# Changing a nanobody against a Pseudomonas calcium-binding protein

The target is a calcium-binding protein from Pseudomonas.

Target sequence: MASTVKQIKFADGLVFDVGQVQSRIITQGTNGNDQITGSLSADVIKGGAGADALSGDGGNDQLYGEEGDDLLYGNDGDDLIDGGAGNDSLFGGAGADTFRFGKGYGTDLIGSADVESNRLDTADPIDIQSSEVTFSRVSDDLVINLTNSNDKLTISYFFQPWCIGQHSKADQICRWPGL

Starting nanobody (both chains are numbered sequentially): EVQLLESGGGLVQAGDSLRLSCAASGRTRGILAIGWFRQAPGKEREFVAAILLAGIKTYYADSVKGRFTISRDNAKNTVYLQMNSLKPEDTAIYYCAAIVYDYSDYPSDPDYYQYWGQGTQVTVSS

Here is the predicted structure of the unmutated complex.
């Protein structure tokens, strides 16, 4: 930020510096298809309606796709990733990320697990009891289905270790995602 | 699984432009990034450009910066490489590739790409 304003003082005595203001900014997309990349600080990004592509970049971000078929990538940091309604594709990146889904969220996909991170990602079903879900395996994916609805969350490659370097046998590196 | 199909290659004169396309099919919702690599006869495959499909983040090899532009359409199934001011040194088979597994911050390493296209020949004559 290349601003000359360094702080904001409020009537209740609170003073926000540049970092405190940045952490409170909500970046709002339009009703059209948006492409939004956050900063290296904590961001709150909302895509709005339409098919949006959101990246948090660095920092601990909150990404909300809202309506439409969205693509969300947390990148570095411990991110909250909420696709919203529609059929969303969700990627955590490095760090310990939280993926929300719930009733009315449609068909969402978690597309990857961290390759070089030793942190654990979490699926966070909002207001859903364990009795309201069933689990199935489709190929190497775990599918979490909500009973009595068409909502589901697919966790890609849950049952198969990932192998990096597959273009050369000597360079193959395998990691077990999701276990 | 992901299938990638390159198109748009051909024979052109130095200074000309070409646009390559990488069409993805199959499990396209699981693709995090698309990259372009090239291989001239007798040389190793080298990085050209990559695009992260979430947000707006692109990466270029130094040898192509300012001349090549990677982009995608709104459907997220096709990635383009616009190649301007082509030189004979750009002659190669061009491959697109996909990252479907979360990667480190360095998309220039071909070892992080799990799926590869068949390649399209680009030949630039003097």
């Amino acid at each position: 930020m290349a601003s000359t304003v360094k702080q904001i003082k409020f009537a209740d005595g609170l003073v926000f510096d540049v970092g405190q203001v940045q952490s409170r900014i909500i970046t709002q997309g339009t009703n059209g298809n948006d492409q939004i990349t956050g900063s290296l600080s904590a961001d709150v990004i909302k895509g709005g309606a339409g098919a949006d592509a959101l990246s948090g970049d660095g920092g601990n971000d909150q990404l909300y796709g809202e309506e439409g078929d969205d693509l969300l990538y947390g990148n570095d940091g411990d991110d909250l990733i909420d696709g919203g309604a529609g059929n969303d594709s969700l990627f955590g990146g490095a760090g310990a990320d939280t993926f929300r889904f719930g009733k009315g969220y449609g068909t969402d996909l978690i597309g990857s697990a961290d390759v070089e991170s030793n942190r654990l990602d979490t699926a966070d079903p909002i207001d859903i009891q364990s009795s309201e879900v069933t689990f199935s395996r489709v190929s190497d994916d775990l599918v979490i289905n909500l009973t009595n609805s068409n909502d589901k969350l697919t966790i890609s490659y849950f049952f198969q270790p990932w192998c990096i370097g597959q273009h050369s046998k000597a360079d193959q590196i395998c990691r077990w995602p999701g276990l | 699984e992901v299938q990638l199909l390159e198109s748009g290659g051909g024979l052109v004169q130095a200074g000309d432009s070409l646009r390559l396309s990488c069409a993805a099919s199959g499990r396209t919702r699981g693709i995090l990034a698309i990259g372009w690599f090239r291989q001239a006869p007798g040389k190793e495959r080298e990085f050209v450009a990559a695009i992260l499909l979430a947000g707006i983040k692109t990466y270029y090899a130094d040898s192509v910066k300012g001349r090549f532009t990677i982009s995608r359409d709104n459907a997220k199934n096709t990635v383009y490489l616009q190649m301007n001011s082509l030189k004979p040194e750009d002659t190669a088979i061009y491959y697109c590739a996909a990252i479907v597994y979360d990667y480190s911050d360095y998309p220039s390493d071909p070892d992080y790409y799990q799926y590869w296209g068949q390649g399209t020949q680009v030949t630039v004559s003097s």

All structures and binding outcomes here are computational predictions, and none has been measured.

## CDR2 and CDR3

The binder's P110, in CDR3, makes no steady target contact. Does changing P to H at position 110 strengthen binding? No, predicted binding stays about the same. Histidine finds no partner either, and the binder's R29 loses a hydrogen bond to target S89. The starting sequence remains the working design.

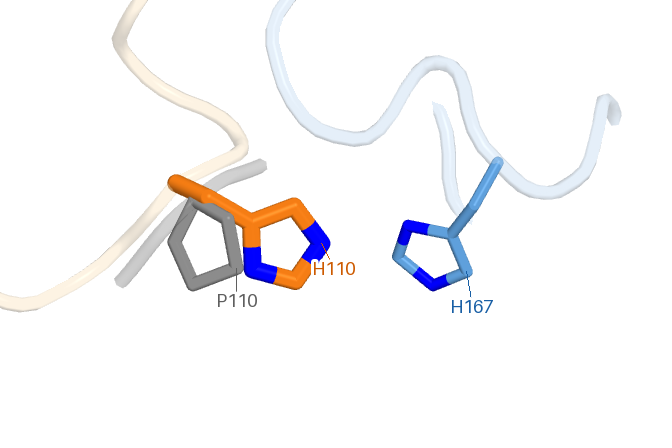
P to H at position 110 near target H167, with the old side chain gray, the new one orange and target residues blue. Here and below, any dashes link polar atoms that lie close in one sampled model; a bond that most other predictions lack is treated as absent in the text.

In CDR2, L53 grazes target A53 and L71, while I56 rests against target Q35 and hydrogen-bonds through its backbone to T37. Would L to V at position 53, with I to L at position 56, compromise the binder's hold? Yes, the hold is predicted to loosen. V53 only brushes L71, and L56 keeps Q35 but loses the T37 bond. That loss may matter, though neither change is tested alone.

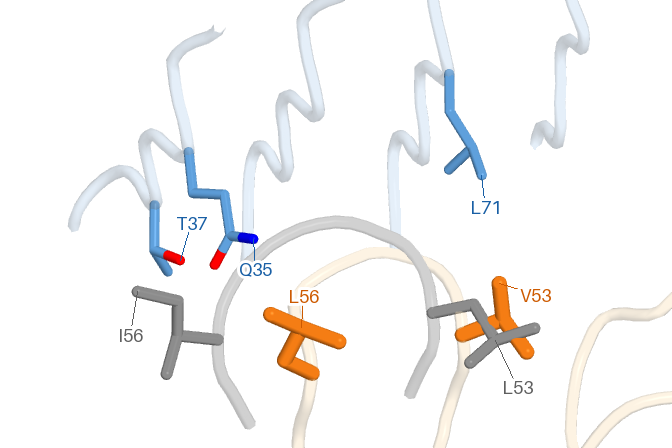
L to V at position 53 and I to L at position 56, with target Q35, T37 and L71.

In CDR3, Y103 lightly touches target Y73, and D111 packs against and hydrogen-bonds to target H167. If we make Y to N at position 103 and D to S at position 111, do we lose affinity? No, predicted affinity is kept. N103 has no steady contact and S111 merely skims target G165 and Q166, suggesting that the old contacts are dispensable.

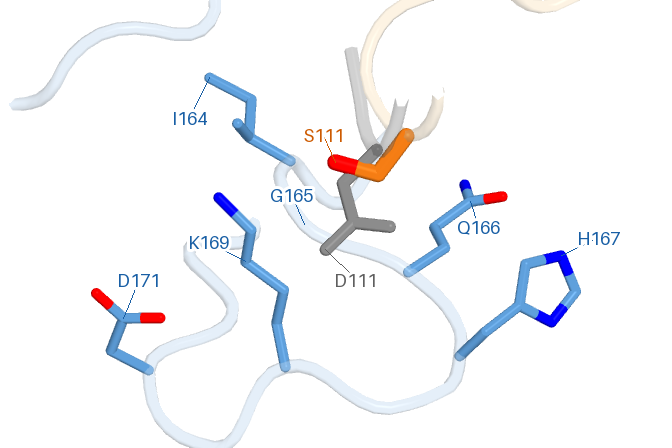
D to S at position 111, with target G165, Q166 and H167.

The next variant again replaces I56, beside target Q35 and T37, and D111, beside H167. After I to S at position 56 and D to N at position 111, does binding go down? No, it stays level in the prediction. S56 gives up Q35 but adds a hydroxyl bond to T37, perhaps an even trade. N111 lies against target G165, and again the H167 bond seems expendable.

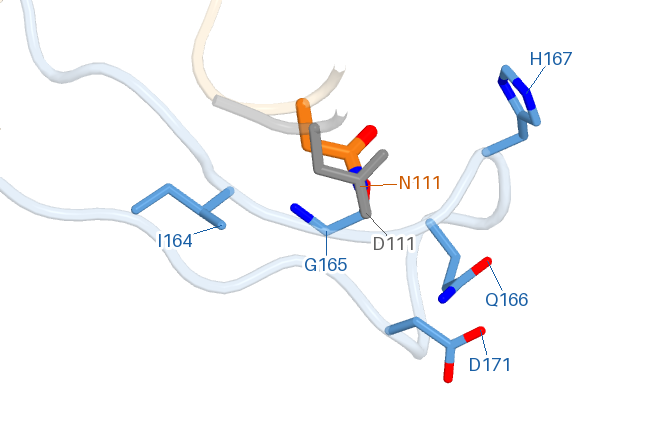
D to N at position 111, with target G165 and H167.

The binder's A54 nestles against target L71 and Y73. How does A to V at position 54 change affinity? The prediction is that it falls. No reliable bound structure emerges, so the reason is uncertain, but a branched side chain may be too bulky where a methyl group fits.

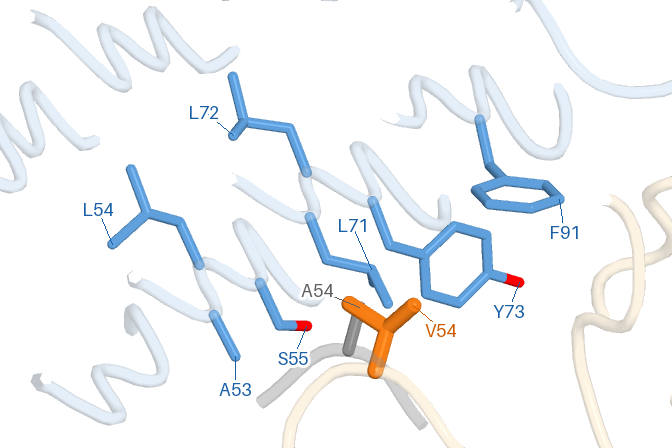
A to V at position 54, with target L71 and Y73.

The binder's D102 touches target G93 and lies near the like charge of target D114. After D to F at position 102, how well does the nanobody bind? Less well, the model predicts, and it cannot place the binder confidently. Removing a repulsion sounds helpful, but a large nonpolar ring may not fit here.

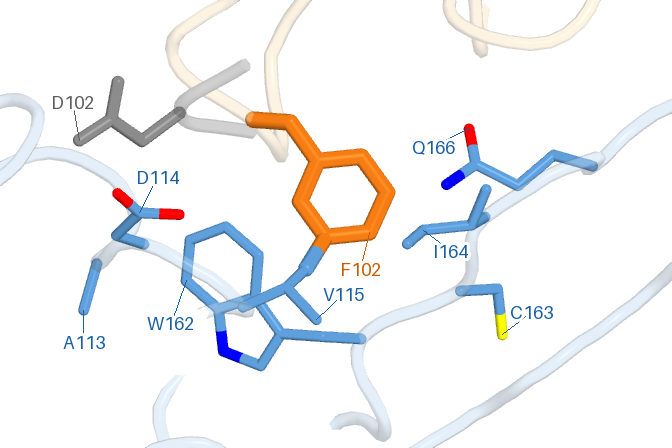
D to F at position 102, with target D114, V115 and W162.

The binder's Y101 leans on target W162, and D105 sits near the negative target D76. Does Y to N at position 101, with D to N at position 105, strengthen binding? No, computed binding is about the same. N105 now hydrogen-bonds to D76, while N101 leaves W162 and barely reaches target G111 and S112. Relieved repulsion may offset lost aromatic packing.

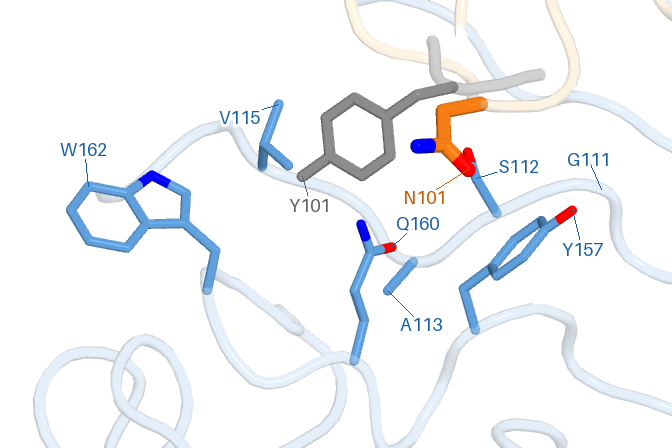
Y to N at position 101, with target G111, S112 and W162.

Y101 meets target W162, and Y103 grazes target Y73. Would Y to F at position 101, with Y to T at position 103, compromise the hold? Unlikely, as the predicted hold is similar. F101 packs among target Y157, W162 and I164, and the backbone of T103 bonds to Y73. The binder's Q114 leaves W162, however, and the new contacts bring no net gain.

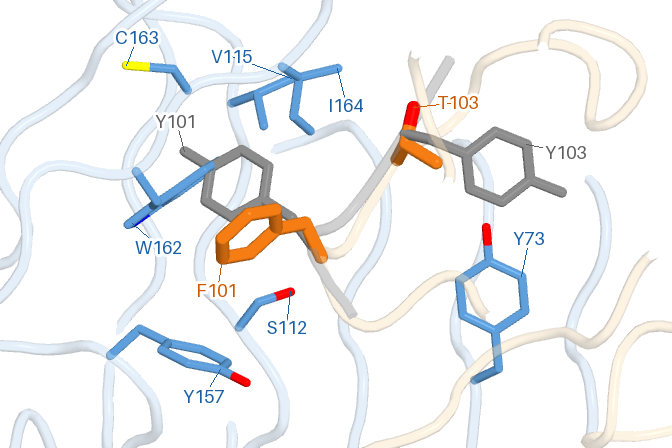
Y to F at position 101 and Y to T at position 103, with target Y73, Y157, W162 and I164.

## Around target Y73 and F91

I31, in CDR1, just brushes target F91, while L52, in CDR2, presses on target Y73. If we make I to E at position 31 and L to I at position 52, do we lose affinity? Yes, predicted affinity falls sharply, and no trustworthy complex forms. A charge beside an aromatic ring could be costly, but this pair cannot tell us which change is responsible.

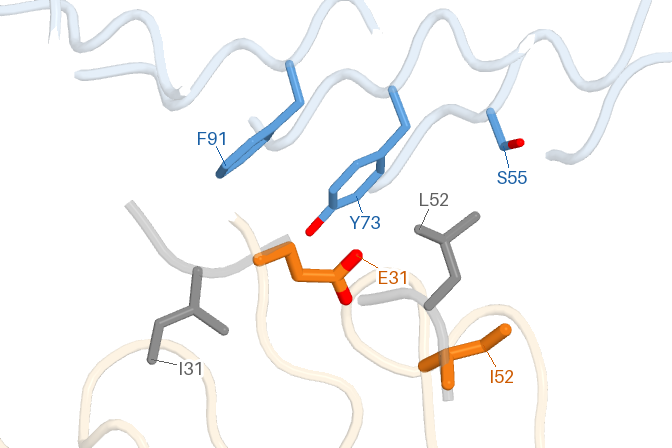
I to E at position 31 and L to I at position 52, with target Y73 and F91.

Now only I31, with its light touch on target F91, is replaced. After I to S at position 31, does binding go down? Yes, it is predicted to drop steeply, again without a dependable structure. So faint a contact hardly explains this. Since both polar replacements fare badly, isoleucine may support the shape of CDR1.

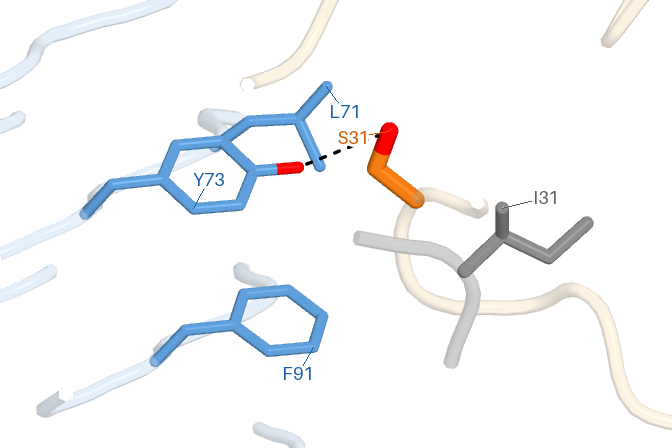
I to S at position 31, with target L71, Y73 and F91.

## CDR2 beside target Q35 and T37

I56 packs against target Q35, with its backbone bonded to T37. How does I to T at position 56 change affinity? It raises predicted affinity, and this variant becomes the working design. T56 keeps both contacts and adds a hydroxyl bond to T37, while the binder's S104 gains a bond to target Y73. Threonine seems to combine isoleucine's branched packing with serine's hydrogen bonding.

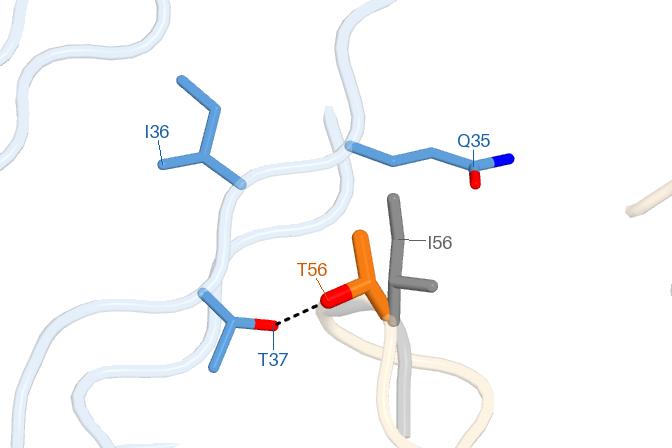
I to T at position 56, with target Q35, I36 and T37.

## CDR1 and the neighboring loops

The binder's G30 barely reaches target F91 and L109, while S104 packs against and bonds to target Y73. After G to N at position 30 and S to G at position 104, how well does the nanobody bind? Better, by prediction, so both changes join the working design. N30 hydrogen-bonds to target S156, which the binder's R27 releases. G104 makes no steady contact, but D102 now bonds to Y73. The new amide, a more flexible CDR3, or both could be helping.

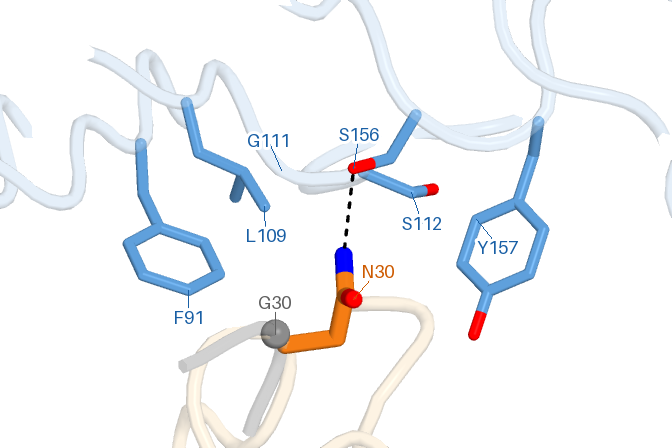
G to N at position 30, with target L109, S156 and Y157.

The binder's L52 rests on target Y73, and its D109 has no steady partner. Does L to I at position 52, with D to P at position 109, strengthen binding? Yes, computed binding improves, and the working design takes both. I52 still meets Y73 and P109 stays out of contact, but the binder's Y112 now packs against and bonds to target H167. Proline may steady CDR3, though its effect is not isolated. Isoleucine's acceptance here also points to position 31 as the trouble in the earlier pairing.

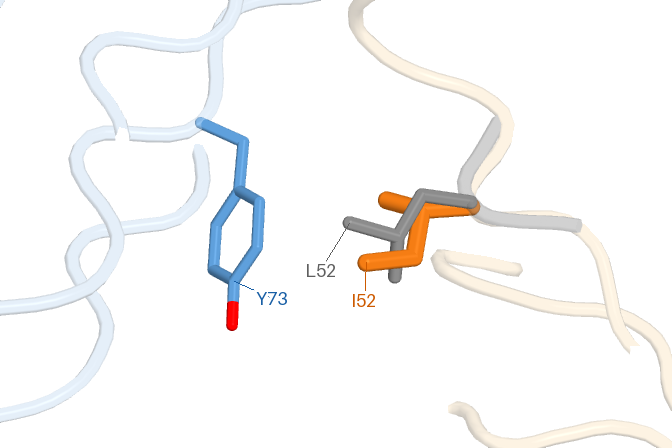
L to I at position 52, with target Y73.

The binder's N30 now packs against target L109 and bonds to S156. Would N to L at position 30 compromise the hold? Unlikely, since the predicted hold barely changes. L30 lies against target L109 and Y157, so nonpolar packing may make up for the hydrogen bond, although the binder's Y112 lets go of H167. The working design keeps asparagine.

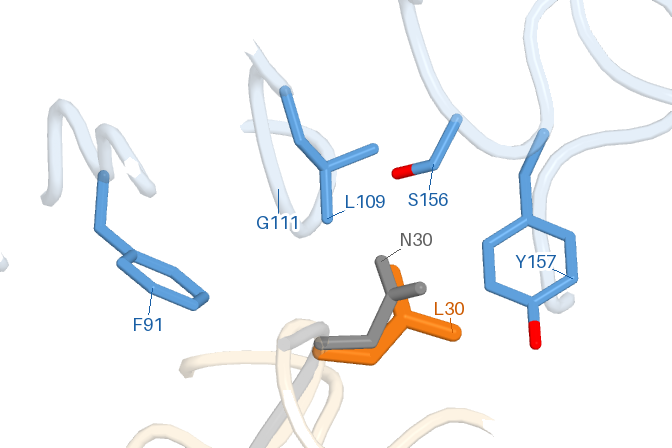
N to L at position 30, with target L109, S156 and Y157.

The binder's R29 packs against target N87 and L109 and hydrogen-bonds to S89 and the backbones of D88 and T107. If we make R to L at position 29, do we lose affinity? Yes, predicted affinity falls, so arginine stays. L29 retains only a backbone bond to S89, probably because leucine lacks arginine's reach and side-chain hydrogen-bond donors.

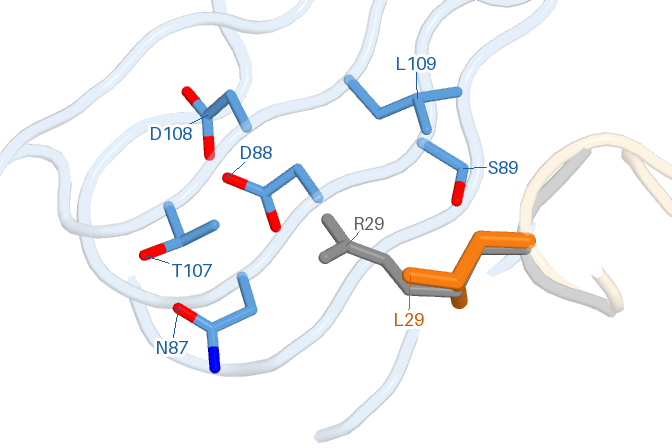
R to L at position 29, with target N87, D88, S89, T107 and L109.

## What this target wants

The best design carries N30, I52, T56, G104 and P109. It has a confidently modelled interface and is predicted to bind far better than the start.

Final sequence: EVQLLESGGGLVQAGDSLRLSCAASGRTRNILAIGWFRQAPGKEREFVAAIILAGTKTYYADSVKGRFTISRDNAKNTVYLQMNSLKPEDTAIYYCAAIVYDYGDYPSPPDYYQYWGQGTQVTVSS

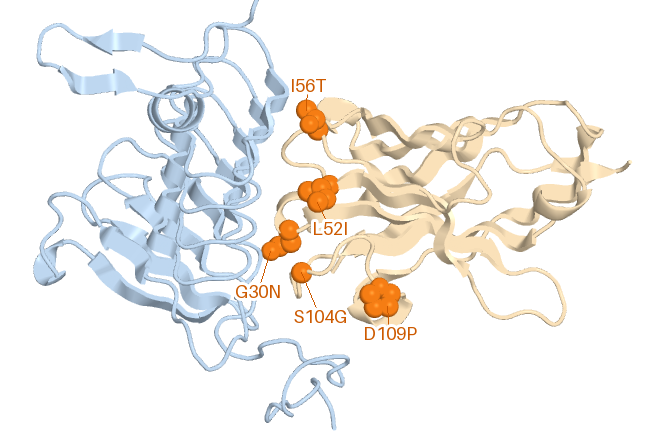
The final complex, with the target pale blue, the binder pale orange and side chains that differ from the start as orange spheres.

In CDR1, the predictions favor arginine at 29 to bond with the target's strands, isoleucine at 31, and either asparagine or leucine at 30. In CDR2, they favor a small alanine at 54 against target L71 and Y73, and threonine at 56 to meet both Q35 and T37. The binder's L32 and I52 add nonpolar packing on target Y73, while R27 and K57 form salt bridges with target D141 and D57, though L32 and these salt bridges go untested.

In CDR3, the predictions favor keeping D102, which bonds to target Y73. G104 and P109 belong to improved designs, but only as halves of pairs. Binder positions 101, 103, 110 and 111 appear tolerant. The predictions argue against polar residues at 31, leucine at 29, valine at 54, phenylalanine at 102, and V53 combined with L56.